User: A phenylalanine near the chain's end marks the site I am studying on CsoR, a copper-sensing transcriptional repressor from Eubacteriales.

Target: MKSSSGRSENQPQNSVVEARPPEHPFVDQHQLLQGEVLTRLKKIEGQVRGVYKMIESGRSCSEIVIQLAAIRSAVNRVGATVLTCHMAEIIENNTKDNKDIHASLNEFMDVFKKFS

Starting 94-residue minibinder: NEELKKAVEEAVESQLAHIEAPQELARELDEEVDATLEEFSKTESDDTKGPKKITKKLKAIDKAFDKGKKKAIKALEAYLDALQELIDAEEADN

Predicted starting complex, target first:
Amino acid sequence: MKSSSGRSENQPQNSVVEARPPEHPFVDQHQLLQGEVLTRLKKIEGQVRGVYKMIESGRSCSEIVIQLAAIRSAVNRVGATVLTCHMAEIIENNTKDNKDIHASLNEFMDVFKKFS
Amino acid sequence: NEELKKAVEEAVESQLAHIEAPQELARELDEEVDATLEEFSKTESDDTKGPKKITKKLKAIDKAFDKGKKKAIKALEAYLDALQELIDAEEADN
């Protein structure tokens, strides 16, 4: 009878956040930005379903377009957040030399300027 | 070395500011959008009040995005310039 065979995982650690300050501000930004993006996408999902119901119920086109504009603004915000995360990844990549970082940031700038 | 560190910090700060002002305005917009969608589902919508509030907040958000984007682009261009100077110095040493 093995009464103590499973003790290796009998004490899972409490929350990791309990004793850990941020090691690097940019890395902590990745975690915060992911949570924000997922929360915003859930909100956008609900907004799209709301517009679906407005169209189903025959609301005016002008009312529908205004709501679609609000959804576009929410998507743009998600995009800006993701681009900020991408910029942080390029800057913090320790395996790239300065020429590679410079090239990656120029490519990022092209995308960033086109994003609206 | 120290100049590059300053440029990195400024680029990061500028990009965070790029999304910060629109983020606060977007929180206010979320409440108006939710209220407007709720009223429409009840079939006794308050006609034009909700759309006007949403349009006003959308304009403010667009303006904040444009302003923040311009500042972030300027900061990133300065960082690219500082990085190019470091690259040039490294090649001159070779």

Model: That is the target's Phe112. Every structure and outcome here is computed, with no experimental test behind it. Mutations are in the binder, and the residues they touch are the target's. The parent is the best design so far.

User: Val8 touches Ile91, while Leu83 and Ile87 meet Asn98 and His102. True or false: V8I, L83N and I87A together weaken predicted binding.

Model: True, greatly. No reliable pose emerges, but losing hydrophobic contact around His102 may contribute.

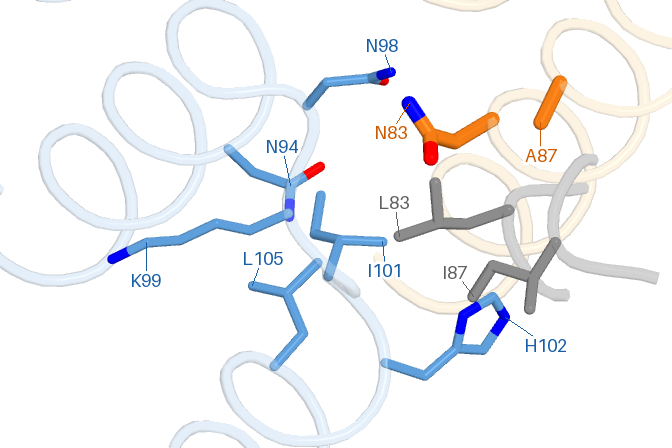
L83N and I87A near target Asn98 and His102, with old side chains gray, new ones orange and target residues blue. These views use one predicted model apiece and draw its polar contacts as dashes; the description keeps to bonds found in a majority of the models.

User: Asp30 salt-bridges Arg40, and Ile87 touches Lys99. Would D30I with I87V give me a better binder?

Model: No, a far worse one is predicted, with no dependable pose. Isoleucine cannot keep the salt bridge, a possible cause.

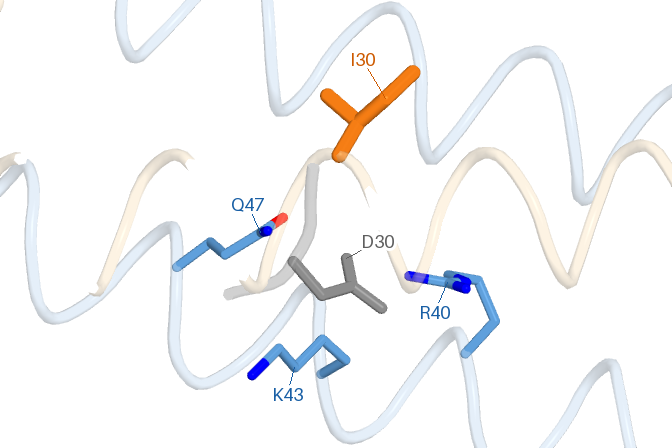
D30I, overlaid on the parent's pose, near target Arg40 and Lys43.

User: Leu16 touches Gln29, Asp30 pairs with Arg40, and Lys69 hydrogen-bonds to the backbone of Phe112, Lys113 and Phe115. How does the L16H, D30E, K69I design compare?

Model: Its predicted affinity falls far short, and its placement is uncertain. Isoleucine cannot supply lysine's hydrogen bonds, which may matter.

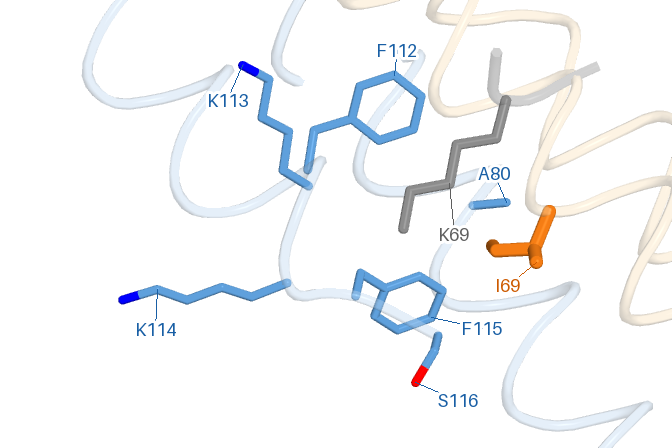
K69I, overlaid on the parent's pose, near target Phe112, Lys113 and Phe115.

User: Gln23 hydrogen-bonds to Glu36, while Leu37 and Phe40 cover Met54. Do Q23D, L37R and F40H help or hurt?

Model: Neither; modelled binding stays comparable. Asp23 salt-bridges Arg77 but nears the like-charged Glu36, Arg37 hydrogen-bonds to Gln67, and His40 makes no lasting contact. Gains and losses may cancel.

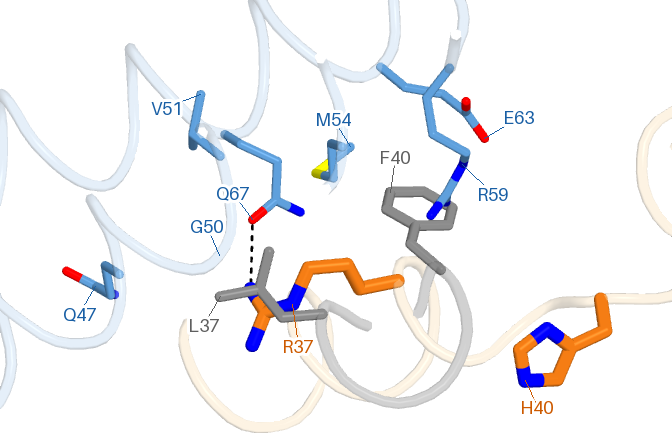
L37R and F40H near target Met54, Glu63 and Gln67.

User: Ile19 grazes Thr84, and Lys69 holds the backbone around Phe112. True or false: I19Q with K69L loosens predicted binding.

Model: True, by a wide margin. There is no trustworthy pose, though losing lysine's amino group is again a suspect.

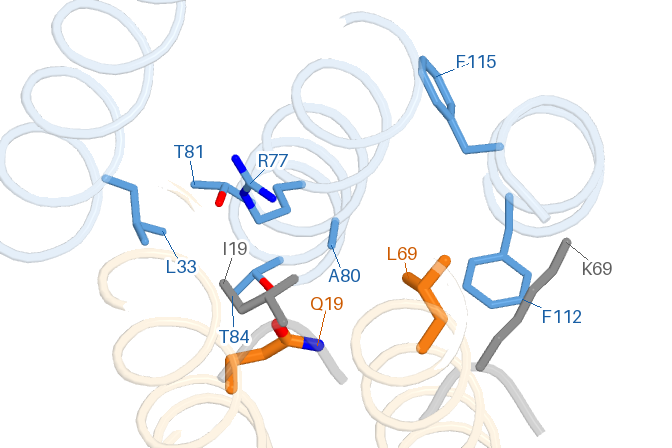
K69L and I19Q near target Thr84, Phe112 and Phe115.

User: Lys69 and Leu76 contact Phe112, and Glu77 salt-bridges Lys113. Would ordering K69N, L76V and E77P get me a better binder?

Model: No, the prediction is far worse, without a settled pose. Asparagine may be too short, and proline may disrupt the binder's second helix.

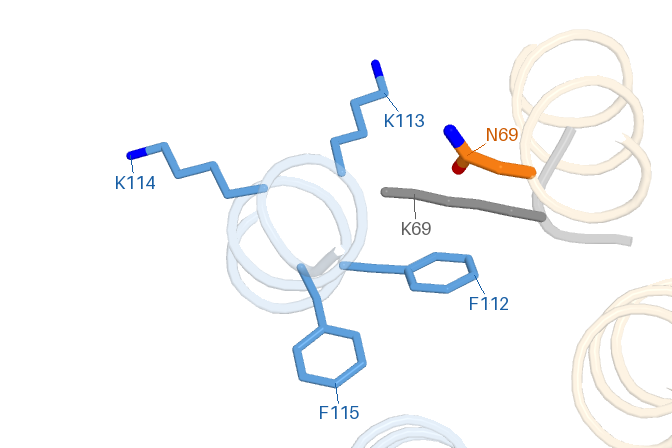
K69N, overlaid on the parent's pose, near target Phe112 and Lys113.

User: Asp34 pairs with Lys43, and Leu76 nestles among Met87, Phe108, Met109 and Phe112. How does D34N with L76A compare?

Model: It falls far below the parent in predicted affinity and cannot be placed reliably. Losing a charge pair, hydrophobic bulk or both could explain that.

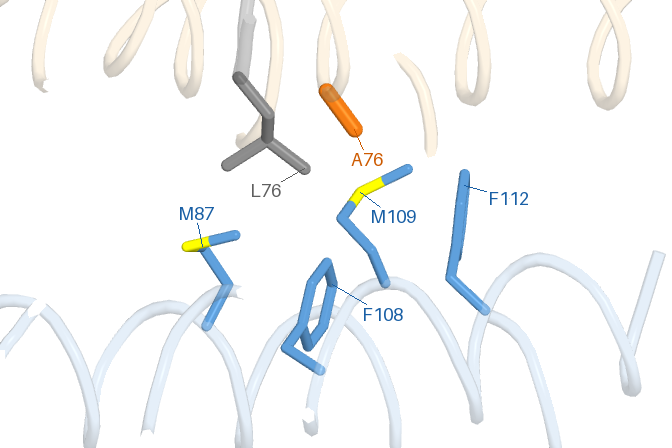
L76A near target Met87, Phe108, Met109 and Phe112.

User: Val12 brushes Met87, Gln15 touches Thr84, and Val33 touches Gln47. Do V12K, Q15A and V33Q make a better or worse binder?

Model: A far better one, as modelled, and it becomes the parent. The pose shifts: Lys12 rests on Ile91, Ala15 grazes it, and Gln33 hydrogen-bonds to Arg77 and the Ala70 backbone. Binder Leu16 also gains Ala88, Ile91 and Glu92. Glutamine offers bonds that valine cannot, but no mutation earns the credit alone.

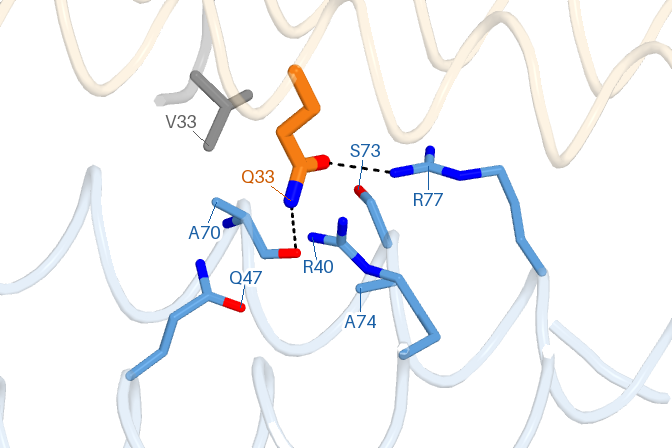
V33Q near target Ala70 and Arg77, with the old binder overlaid on the new pose.

User: Phe65 lies against Arg77 and Ala80, and Gln84 hydrogen-bonds to His102. True or false: F65P with Q84E weakens predicted binding.

Model: False; it is roughly equal. Pro65 loses steady contact, Glu84 keeps the hydrogen bond, and binder Asp62 gains a salt bridge to Arg72, perhaps compensating.

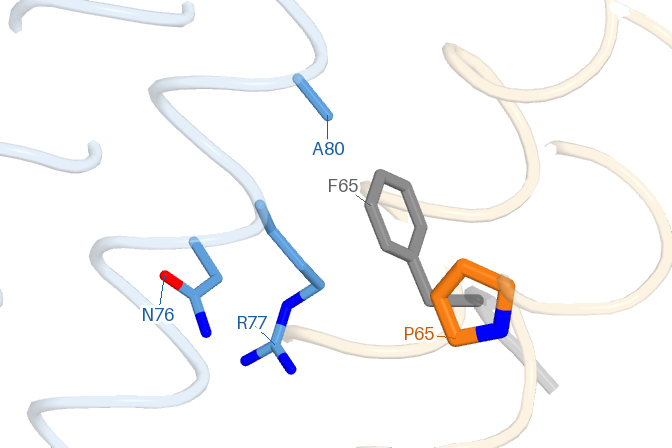
F65P near target Asn76, Arg77 and Ala80.

User: Leu29 touches Arg77, Glu77 pairs with Lys113, and Gln84 bonds to His102. Would L29R, E77D and Q84I improve on the parent?

Model: No, expected binding is far worse, with no clear pose. Arginine may repel target Arg77, aspartate has less reach, and isoleucine's side chain cannot hydrogen-bond.

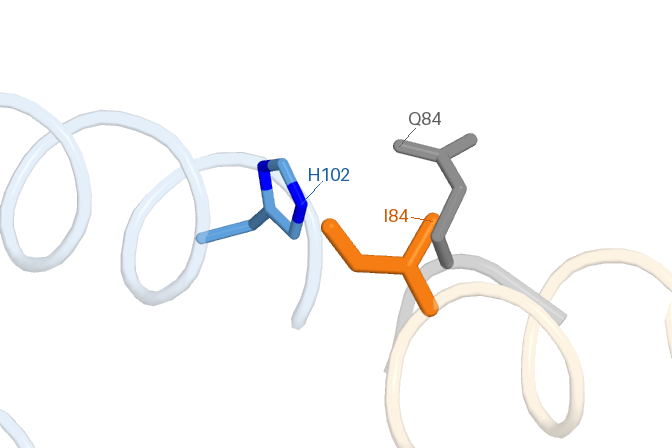
Q84I, overlaid on the parent's pose, near target His102.

User: Lys12 touches Ile91, and Ile73 meets Met109, Phe112 and Lys113. How does K12R with I73E compare?

Model: Predicted affinity closely matches the parent's. Arg12 adds a hydrogen bond to the Ile91 backbone while Glu73 gives up Met109, possibly an even trade.

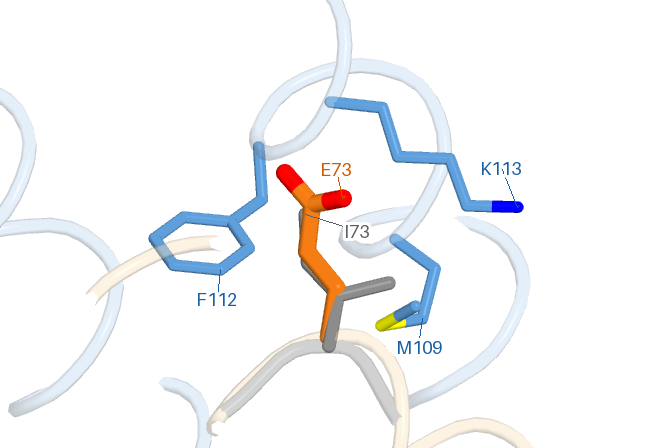
I73E near target Met109, Phe112 and Lys113.

User: Gln23 now bonds to Thr84, Gln33 bonds to Ala70 and Arg77, and Pro51 skims Ser62 and Ile66. Are Q23L, Q33V and P51L better or worse together?

Model: Neither, in the prediction. Both glutamines' hydrogen bonds go, while Leu51 settles against Glu63 and Ile66, which may offset the loss.

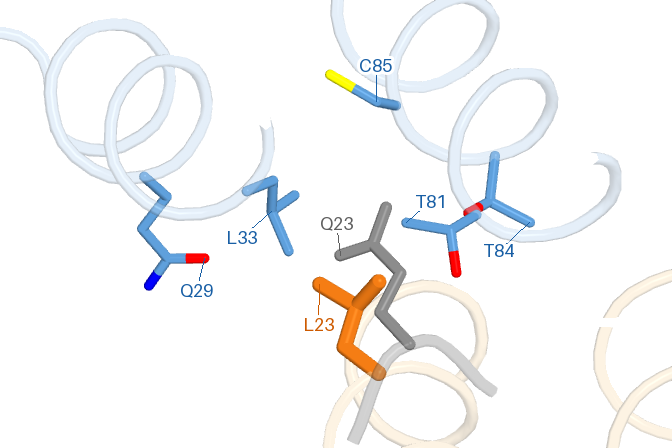
Q23L near target Leu33, Thr81 and Thr84.

User: Gln23 contacts Leu33, Thr81 and Thr84, and Leu37 touches Ala70. True or false: Q23W with L37W is predicted to bind less tightly.

Model: True. Trp23 keeps those partners and adds His30 and Cys85, while Trp37 moves to Gln67. These contacts do not explain the decline.

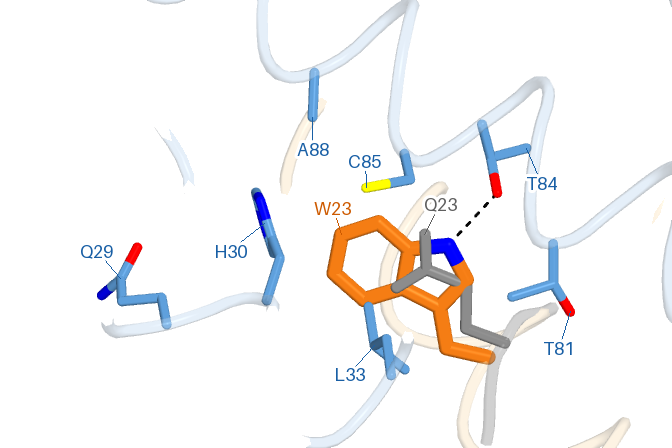
Q23W near target His30, Leu33, Thr84 and Cys85.

User: Pro22 has no stable partner, and Pro51 only skims Ser62 and Ile66. Would P22F with P51L give me a better binder?

Model: Yes, a better one is predicted, and it becomes the parent. Phe22 reaches Ala80, Thr84 and Phe112, and Leu51 meets Glu63 and Ile66. Larger nonpolar side chains probably cover more surface, and replacing prolines may steady the helices. P51L also appeared in a neutral design, so its share is unclear.

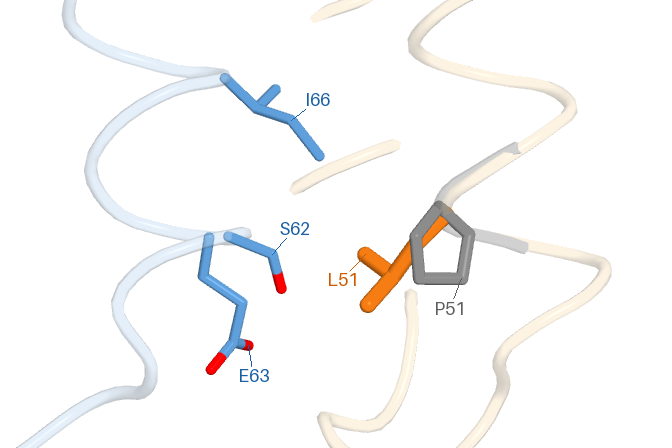
P51L near target Ser62, Glu63 and Ile66.

User: Gln33 bonds to Ala70 and Arg77, Phe65 touches Arg77 and Ala80, and Leu76 meets Met87, Leu105 and Met109. How do Q33N, F65H and L76V compare?

Model: Computed affinity is about level with the parent's. Asn33 loses the hydrogen bonds, His65 keeps Arg77, and Val76 keeps all three partners, suggesting valine is large enough here.

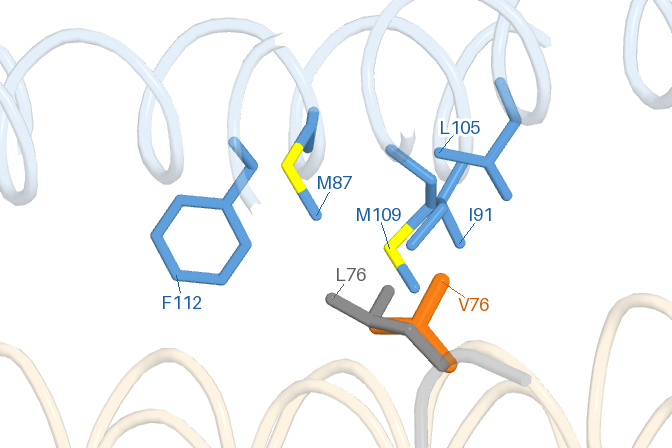
L76V near target Met87, Leu105 and Met109.

User: Gln23 bonds to Thr84, Ala26 grazes Arg77, and Gln33 bonds to Ala70 and Arg77. Do Q23L, A26I and Q33E help or hurt?

Model: Neither; predicted binding is comparable. Leu23 touches Thr81, Ile26 leans on Arg77, and Glu33 salt-bridges that arginine, perhaps making up for lost hydrogen bonds.

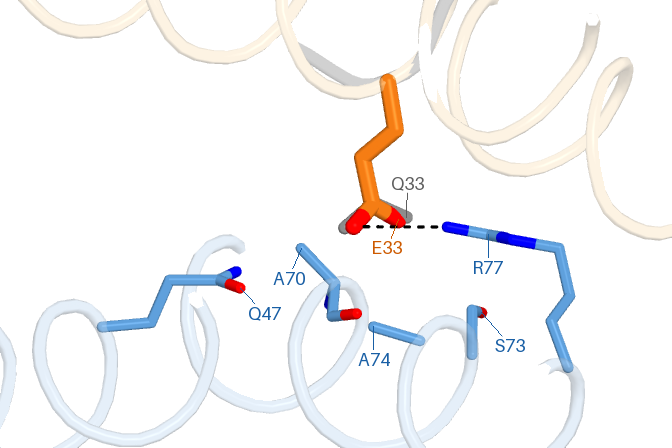
Q33E near target Ala70 and Arg77.

User: Which design is best overall?

Model: The one carrying V12K, Q15A, P22F, V33Q and P51L, predicted to bind far better than the start: NEELKKAVEEAKESALAHIEAFQELARELDEEQDATLEEFSKTESDDTKGLKKITKKLKAIDKAFDKGKKKAIKALEAYLDALQELIDAEEADN

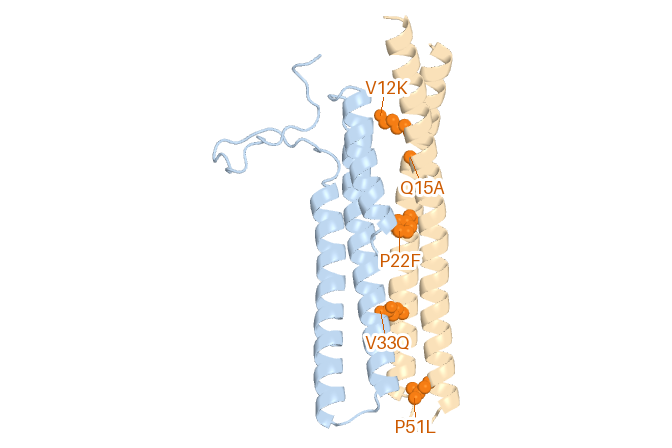
The final complex, with the target pale blue, the binder pale orange and mutated side chains as orange spheres.

User: What does this target want from a binder?

Model: The predictions favor two helices with nonpolar side chains along them: binder Leu16 against Ile91, Phe22 against Phe112, Leu51 against Ile66, leucine or valine at 76 against Met87 and Met109, and Leu83 and Ile87 beside His102. Among polar groups, they favor binder Lys69 at the backbone around Phe112, and acids at 30, 34 and 77 facing Arg40, Lys43 and Lys113. Binder Gln33 bonds to Ala70 and Arg77, though it tolerates replacement, as does Phe65.

They disfavor designs that replace binder Lys69, shrink 76 to alanine, strip the nonpolar pair at 83 and 87, or put tryptophan at both 23 and 37. Since every mutation comes in a combination, each preference remains an inference.